Engineer: The target is tRNA threonylcarbamoyladenosine biosynthesis protein TsaE, from Bacteroidales.

Target sequence: MKTEFEYTLDEIESAASEIIKAFDGRKIVRFIGEMGAGKTTMIKSLCKLLGVDEEVTSPTFAIVNEYEGAGCRVFHFDFYRVKNQQEAIDLGLADYFYSGEYVFMEWPQLVDDFMPDDVVTLTIKEIDPTKRHATVEFA

Starting minibinder: NRIARFFEFLLLALQRNRGNPEKAQRIATEIIKRLLKDPELAGVDVGDLIEAAEAFIEDPSEEAFDRLEEAVEEVIEQLRQ

A model of the two together, with the target as the first chain:
Amino acid sequence: MKTEFEYTLDEIESAASEIIKAFDGRKIVRFIGEMGAGKTTMIKSLCKLLGVDEEVTSPTFAIVNEYEGAGCRVFHFDFYRVKNQQEAIDLGLADYFYSGEYVFMEWPQLVDDFMPDDVVTLTIKEIDPTKRHATVEFA
Amino acid sequence: NRIARFFEFLLLALQRNRGNPEKAQRIATEIIKRLLKDPELAGVDVGDLIEAAEAFIEDPSEEAFDRLEEAVEEVIEQLRQ
């Protein structure tokens, strides 16, 4: 399944609303895009839709942040500084995948071998400084 | 071997969640989903693992857990050879 979106940064809240519908109830999402493509910005908007009231920031050094939403939790991972797959295993990544809660992952390539079958890939590409192209894909 | 590493990852998750049957049942469900879909498992004897996973999902007893853990290990061994 593949669904495409275009949006400007002014439209990000409505775009996030349509994008989460395209997940079709799936909660494990890998975010693909170059540095500055808007991955964290989209994650902030998605968390807001899920009822997260606190400030959402990239956990580059902390590796994972946990947020409380409306009737759910969101685990936000950034694997950019993770050295190897064993480090992800030691963090208990499987416990997050099978928690029943949302898992949003930036820079997920190191842990691609561990992804559940129904993982969503959200790819964000900058068209120009204000405009983005996003693709939602899953098996 | 990618599929072997996936099952090693799930085995460790099972072991860490022996005391949490709800999470362990979710892991067993993922095992079944992969056994039914992945063509790289052609030629691997997975019958005991399917049975153990289904039994554990239905009744997550300690005995069913031990059977599931052993069955996952047996599939991993086949994948390594």

Analyst: All structures and outcomes here are computed predictions, not measurements.

Engineer: What does the first round, N17H+R34W, do to the binder?

Analyst: Predicted binding is weaker. N17, in helix 1, hydrogen-bonds to the target's D95, and R34, in helix 2, to the backbone of target M115. The variant cannot be placed reliably, so losing either bond might be responsible.

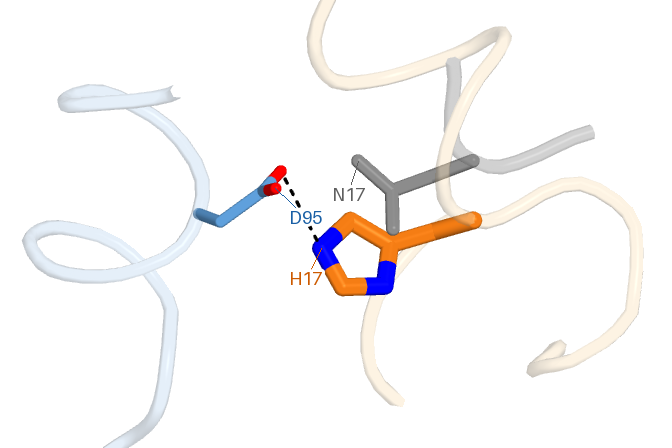
N17H beside target D95, with the old side chain gray, the new one orange and target residues blue. Throughout, dashed lines are the polar contacts of just the one model drawn; only those that persist from model to model count as bonds in the text.

Engineer: What about R26Y, in helix 2?

Analyst: Predicted binding is essentially unchanged. Tyrosine still rests against target Y98 but gives up arginine's hydrogen bonds to the backbone of Y98 and S99, while binder E30 loses contact with target P116. Ring packing may offset those losses. We keep the starting design.

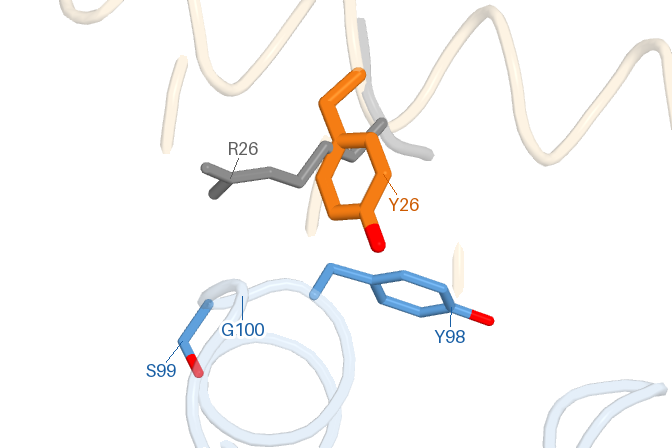
R26Y near target Y98, S99 and G100.

Engineer: And R5L+F6H+E30W?

Analyst: That is computed to be unfavorable. In helix 1, R5 only grazes the target, while F6 lies against target F114. E30 contacts target Y98 and P116 and hydrogen-bonds to the D117 backbone. With no dependable model of the variant, the cause stays open.

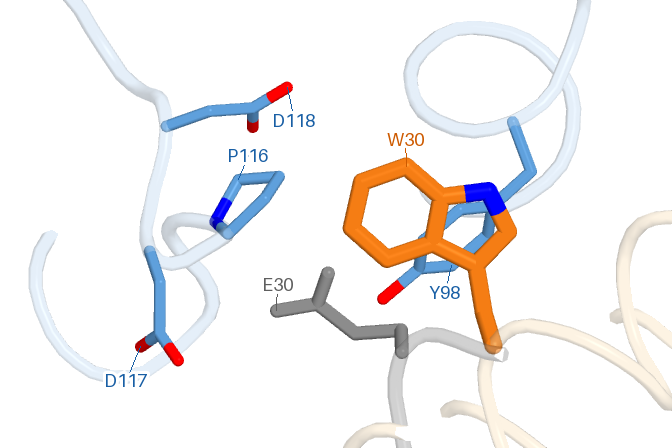
E30W among target Y98, P116, D117 and D118.

Engineer: How does F9V+E30W fare?

Analyst: It is predicted to weaken binding. F9, in helix 1, covers a hydrophobic target patch of I89, L93, A94, F97 and F114. Valine may be too short there, or tryptophan too bulky at 30, but the placement is too uncertain to tell.

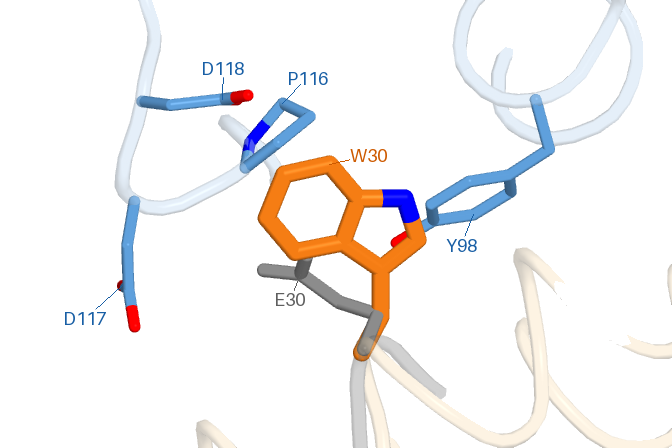
E30W from F9V+E30W, with target Y98, P116, D117 and D118.

Engineer: Next is F6Y+E30D.

Analyst: Predicted binding is stronger, and this becomes the working design. Y6 only brushes target D113, F114 and M115, where phenylalanine sat firmly on F114. D30 gives up glutamate's contacts with target P116 and D117, but stays against Y98 and now hydrogen-bonds to it. The shorter acid may suit that tyrosine, though this round cannot separate the changes.

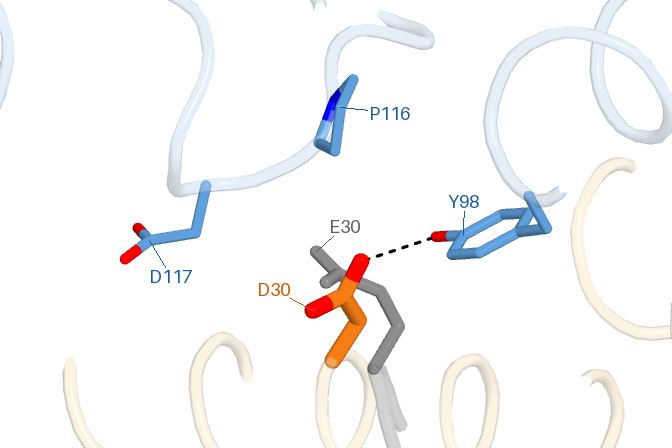
E30D beside target Y98, P116 and D117.

Engineer: What does F9L do alone?

Analyst: It is computed to be strongly unfavorable, and no trustworthy complex emerges. Leucine is hydrophobic too, but in this design it may not replace the ring's broad coverage of the target patch from I89 to F114.

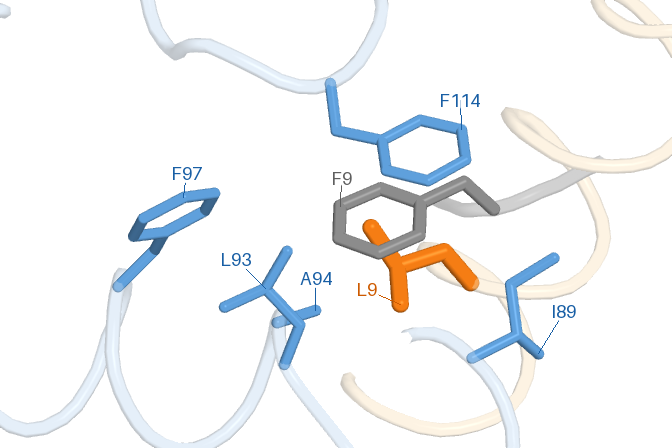
F9L facing target I89, L93, A94, F97 and F114.

Engineer: And going back with D30E?

Analyst: Predicted binding weakens, and the binder's position becomes uncertain. Since Y6 stays, this isolates the benefit of aspartate in this design, plausibly through its hydrogen bond to target Y98. D30 remains.

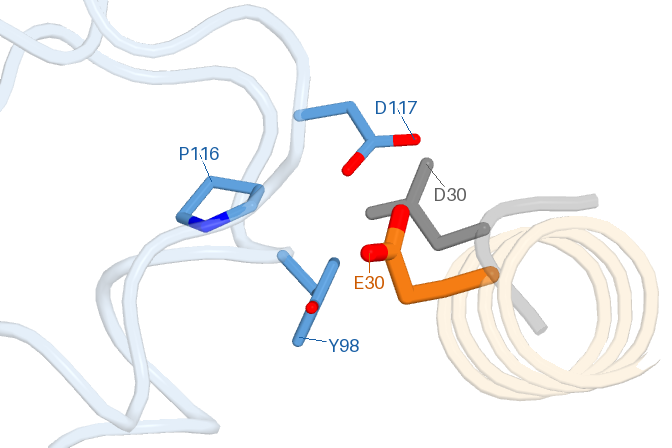
D30E near target Y98, P116 and D117.

Engineer: What happens with F9V+L10N+K33G?

Analyst: Predicted binding is much weaker. The changes remove the F9 ring, L10's hydrophobic contact with target Y98, and K33's faint touch on target D117. Glycine could also loosen helix 2. Lacking a reliable structure, I cannot divide the blame.

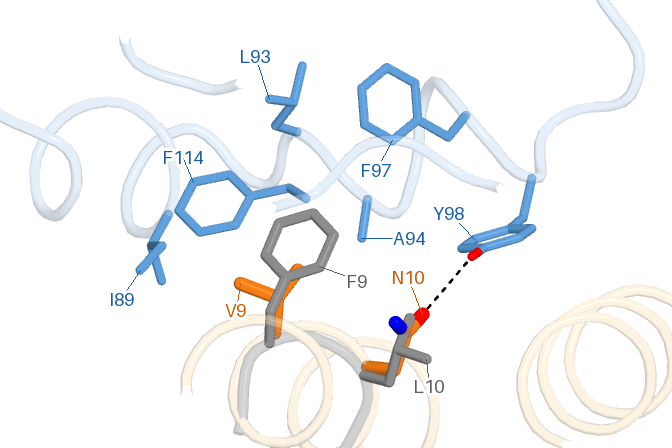
F9V and L10N with target I89, L93, A94, F97, Y98 and F114.

Engineer: How about A13G, in helix 1?

Analyst: It is predicted to strengthen binding and joins the working design. Both residues only skim target A94. Elsewhere, binder D30 gains contact with target P116 and a hydrogen bond to the D117 backbone, although it also nears D117's negative charge. Removing the methyl may let the binder settle differently.

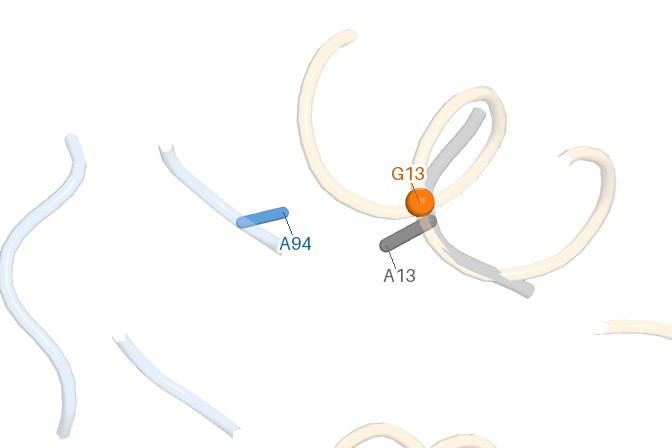
A13G opposite target A94.

Engineer: Then F9I+G13D?

Analyst: That pair is predicted to weaken binding sharply. Branched isoleucine replaces the ring lying on target L93, A94, F97 and F114, and aspartate brings bulk and charge near A94. Either could disrupt packing, but there is no credible arrangement to inspect.

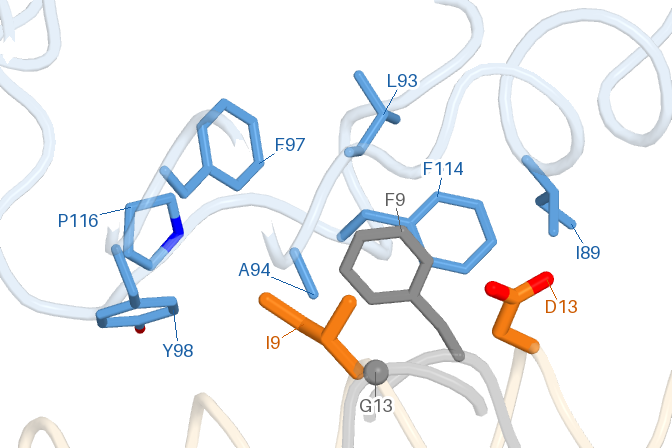
F9I and G13D with target I89, L93, A94, F97, Y98, F114 and P116.

Engineer: What comes of R2H+L12Q+R26V?

Analyst: The combination is computed to be very unfavorable. In helix 1, H2 keeps the contact with target D113, though with less positive charge, and Q12 gains packing and a backbone hydrogen bond at target I89. V26 still touches target Y98 but cannot bond to its backbone. Binder D30 loses target P116 and the D117 backbone bond, and K33 slips off D117. These helix 2 losses may outweigh the gain.

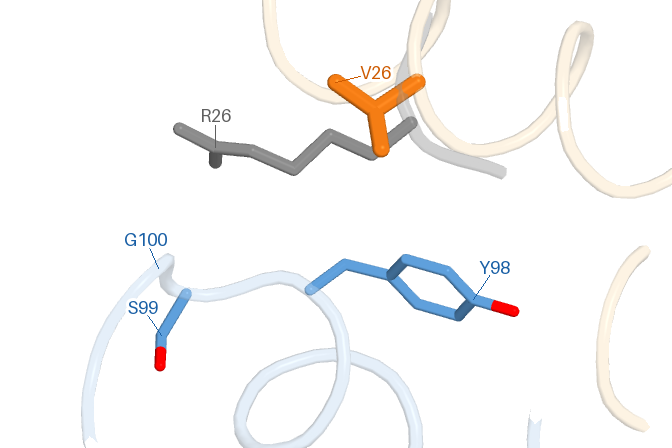
R26V near target Y98, S99 and G100.

Engineer: And R5S+N17Y+D30V?

Analyst: Predicted binding is far weaker. R5's contacts are marginal, but N17 hydrogen-bonds to target D95, and D30 to target Y98 and the D117 backbone. Valine's side chain cannot make such bonds. That is a plausible cause, though the variant's placement is unreliable.

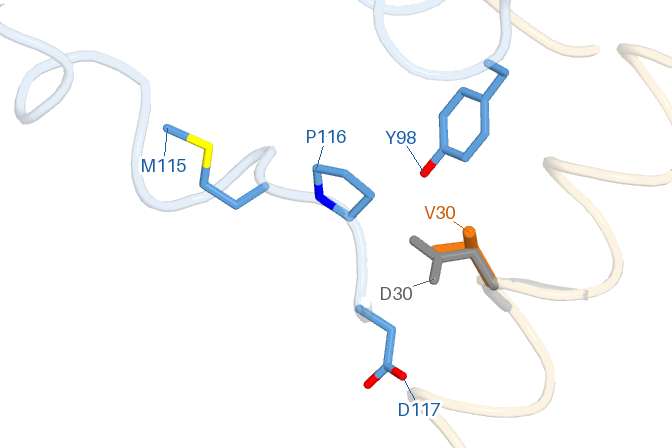
D30V laid onto the earlier design's pose, with target Y98, M115, P116 and D117.

Engineer: What about F9L+R26L+D30F?

Analyst: These changes weaken predicted binding greatly, leaving no convincing complex. Besides shrinking residue 9, they replace both side chains that hydrogen-bond to target Y98 with purely hydrophobic ones. Their separate effects are unknown.

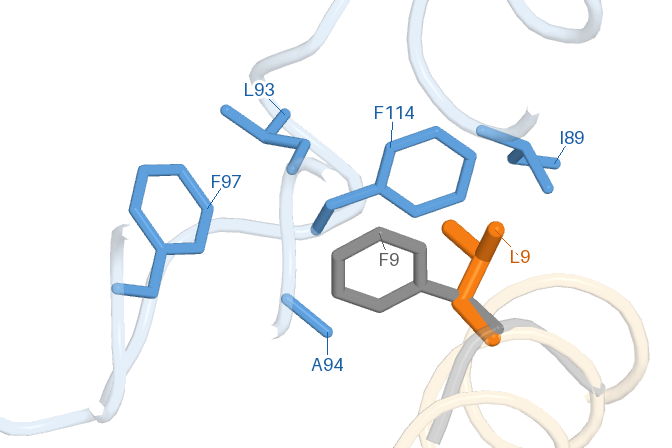
F9L laid onto the earlier design's pose, with target I89, L93, A94, F97 and F114.

Engineer: How does I27M, in helix 2, compare?

Analyst: It is computed to be favorable, so we carry it forward. Isoleucine contacts target Y98, and the longer, flexible methionine reaches A94 as well, probably filling that space better. Binder R34 also regains its hydrogen bond to the target's M115 backbone, and D30's charge no longer sits close to D117's.

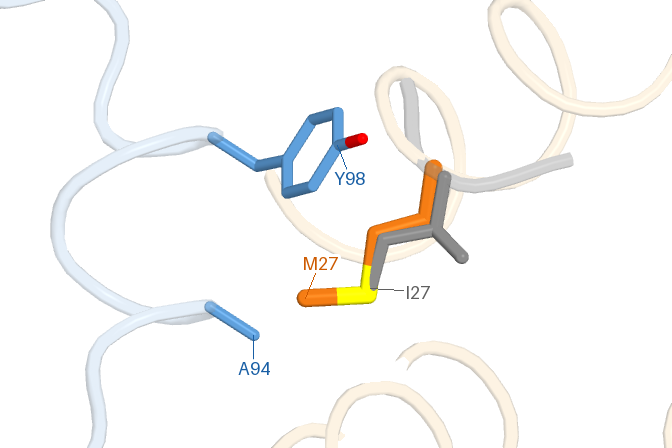
I27M against target A94 and Y98.

Engineer: And L10N+L12A?

Analyst: Predicted binding is weaker. N10 trades leucine's packing on target Y98 for a hydrogen bond, while A12, like L12, hardly meets target I89. Binder R34 loses its bond to target M115. The new bond may not repay the lost hydrophobic contact, although L12A could contribute.

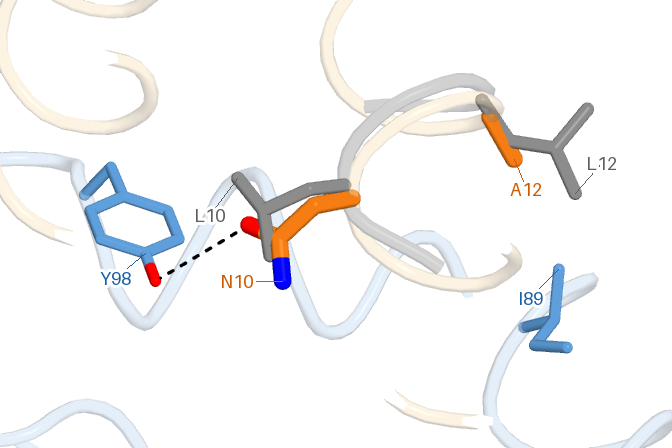
L10N and L12A with target I89 and Y98.

Engineer: What does F9L+K23M+L35I do?

Analyst: It is predicted to strengthen binding and becomes the working design. L9 keeps target L93, A94 and F114, loses F97 and picks up I89. In helix 2, M23 keeps lysine's contacts with target Y98 and S99 but leaves D95, and position 35 has no consistent target contact either way. Binder R5 now hydrogen-bonds to target Q86 and lies against F114, while L12 settles onto I89. F9L alone was very unfavorable earlier, so its effect seems to depend on the surrounding sequence, and no single change can take the credit.

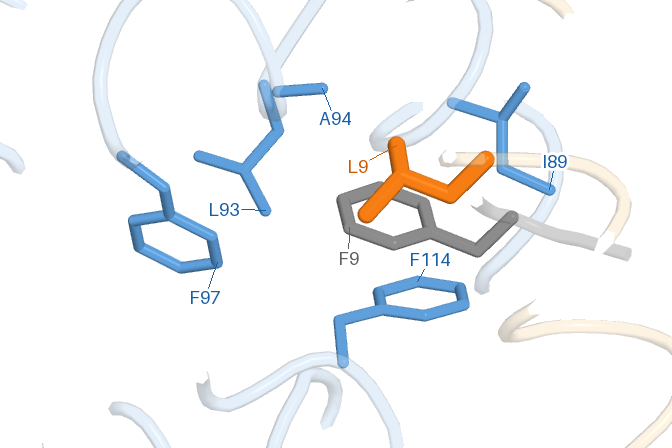
F9L from F9L+K23M+L35I, with target I89, L93, A94, F97 and F114.

Engineer: Which design is best overall?

Analyst: That last one, carrying F6Y+F9L+A13G+K23M+I27M+E30D+L35I. Its predicted binding is far stronger than the starting design's, and its interface is modelled with confidence.

Final sequence: NRIARYFELLLLGLQRNRGNPEMAQRMATDIIKRILKDPELAGVDVGDLIEAAEAFIEDPSEEAFDRLEEAVEEVIEQLRQ

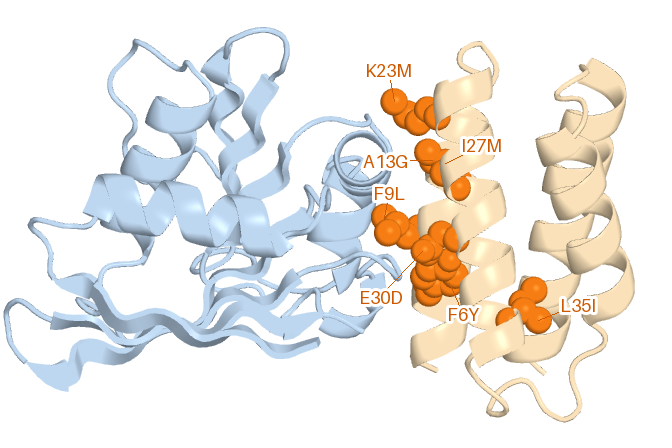
The final complex, with the target pale blue, the binder pale orange and side chains that differ from the start as orange spheres.

Engineer: So what does this target want from a binder?

Analyst: The predictions favor a large hydrophobic residue at binder position 9, covering target I89, L93, A94 and F114. Phenylalanine serves in most designs here, and leucine only in the final combination. They also favor surrounding target Y98 with binder L10, M23 and M27, plus R26, which bonds to its backbone, although tyrosine at 26 was tolerated. Position 13 does best small, with glycine ahead of alanine, and position 30 as a short acid that hydrogen-bonds to Y98.

Polar binder residues complete the modelled interface: R2 against target D113, R5 bonding to Q86, R16 and N17 at D95, R34 at the M115 backbone, and K33 and K37 at D117. Their individual contributions remain untested.

The predictions argue against valine or isoleucine at 9, asparagine at 10, aspartate at 13, and hydrophobic replacements at 30, or aliphatic ones at 26, with the caution that each appeared only alongside other changes.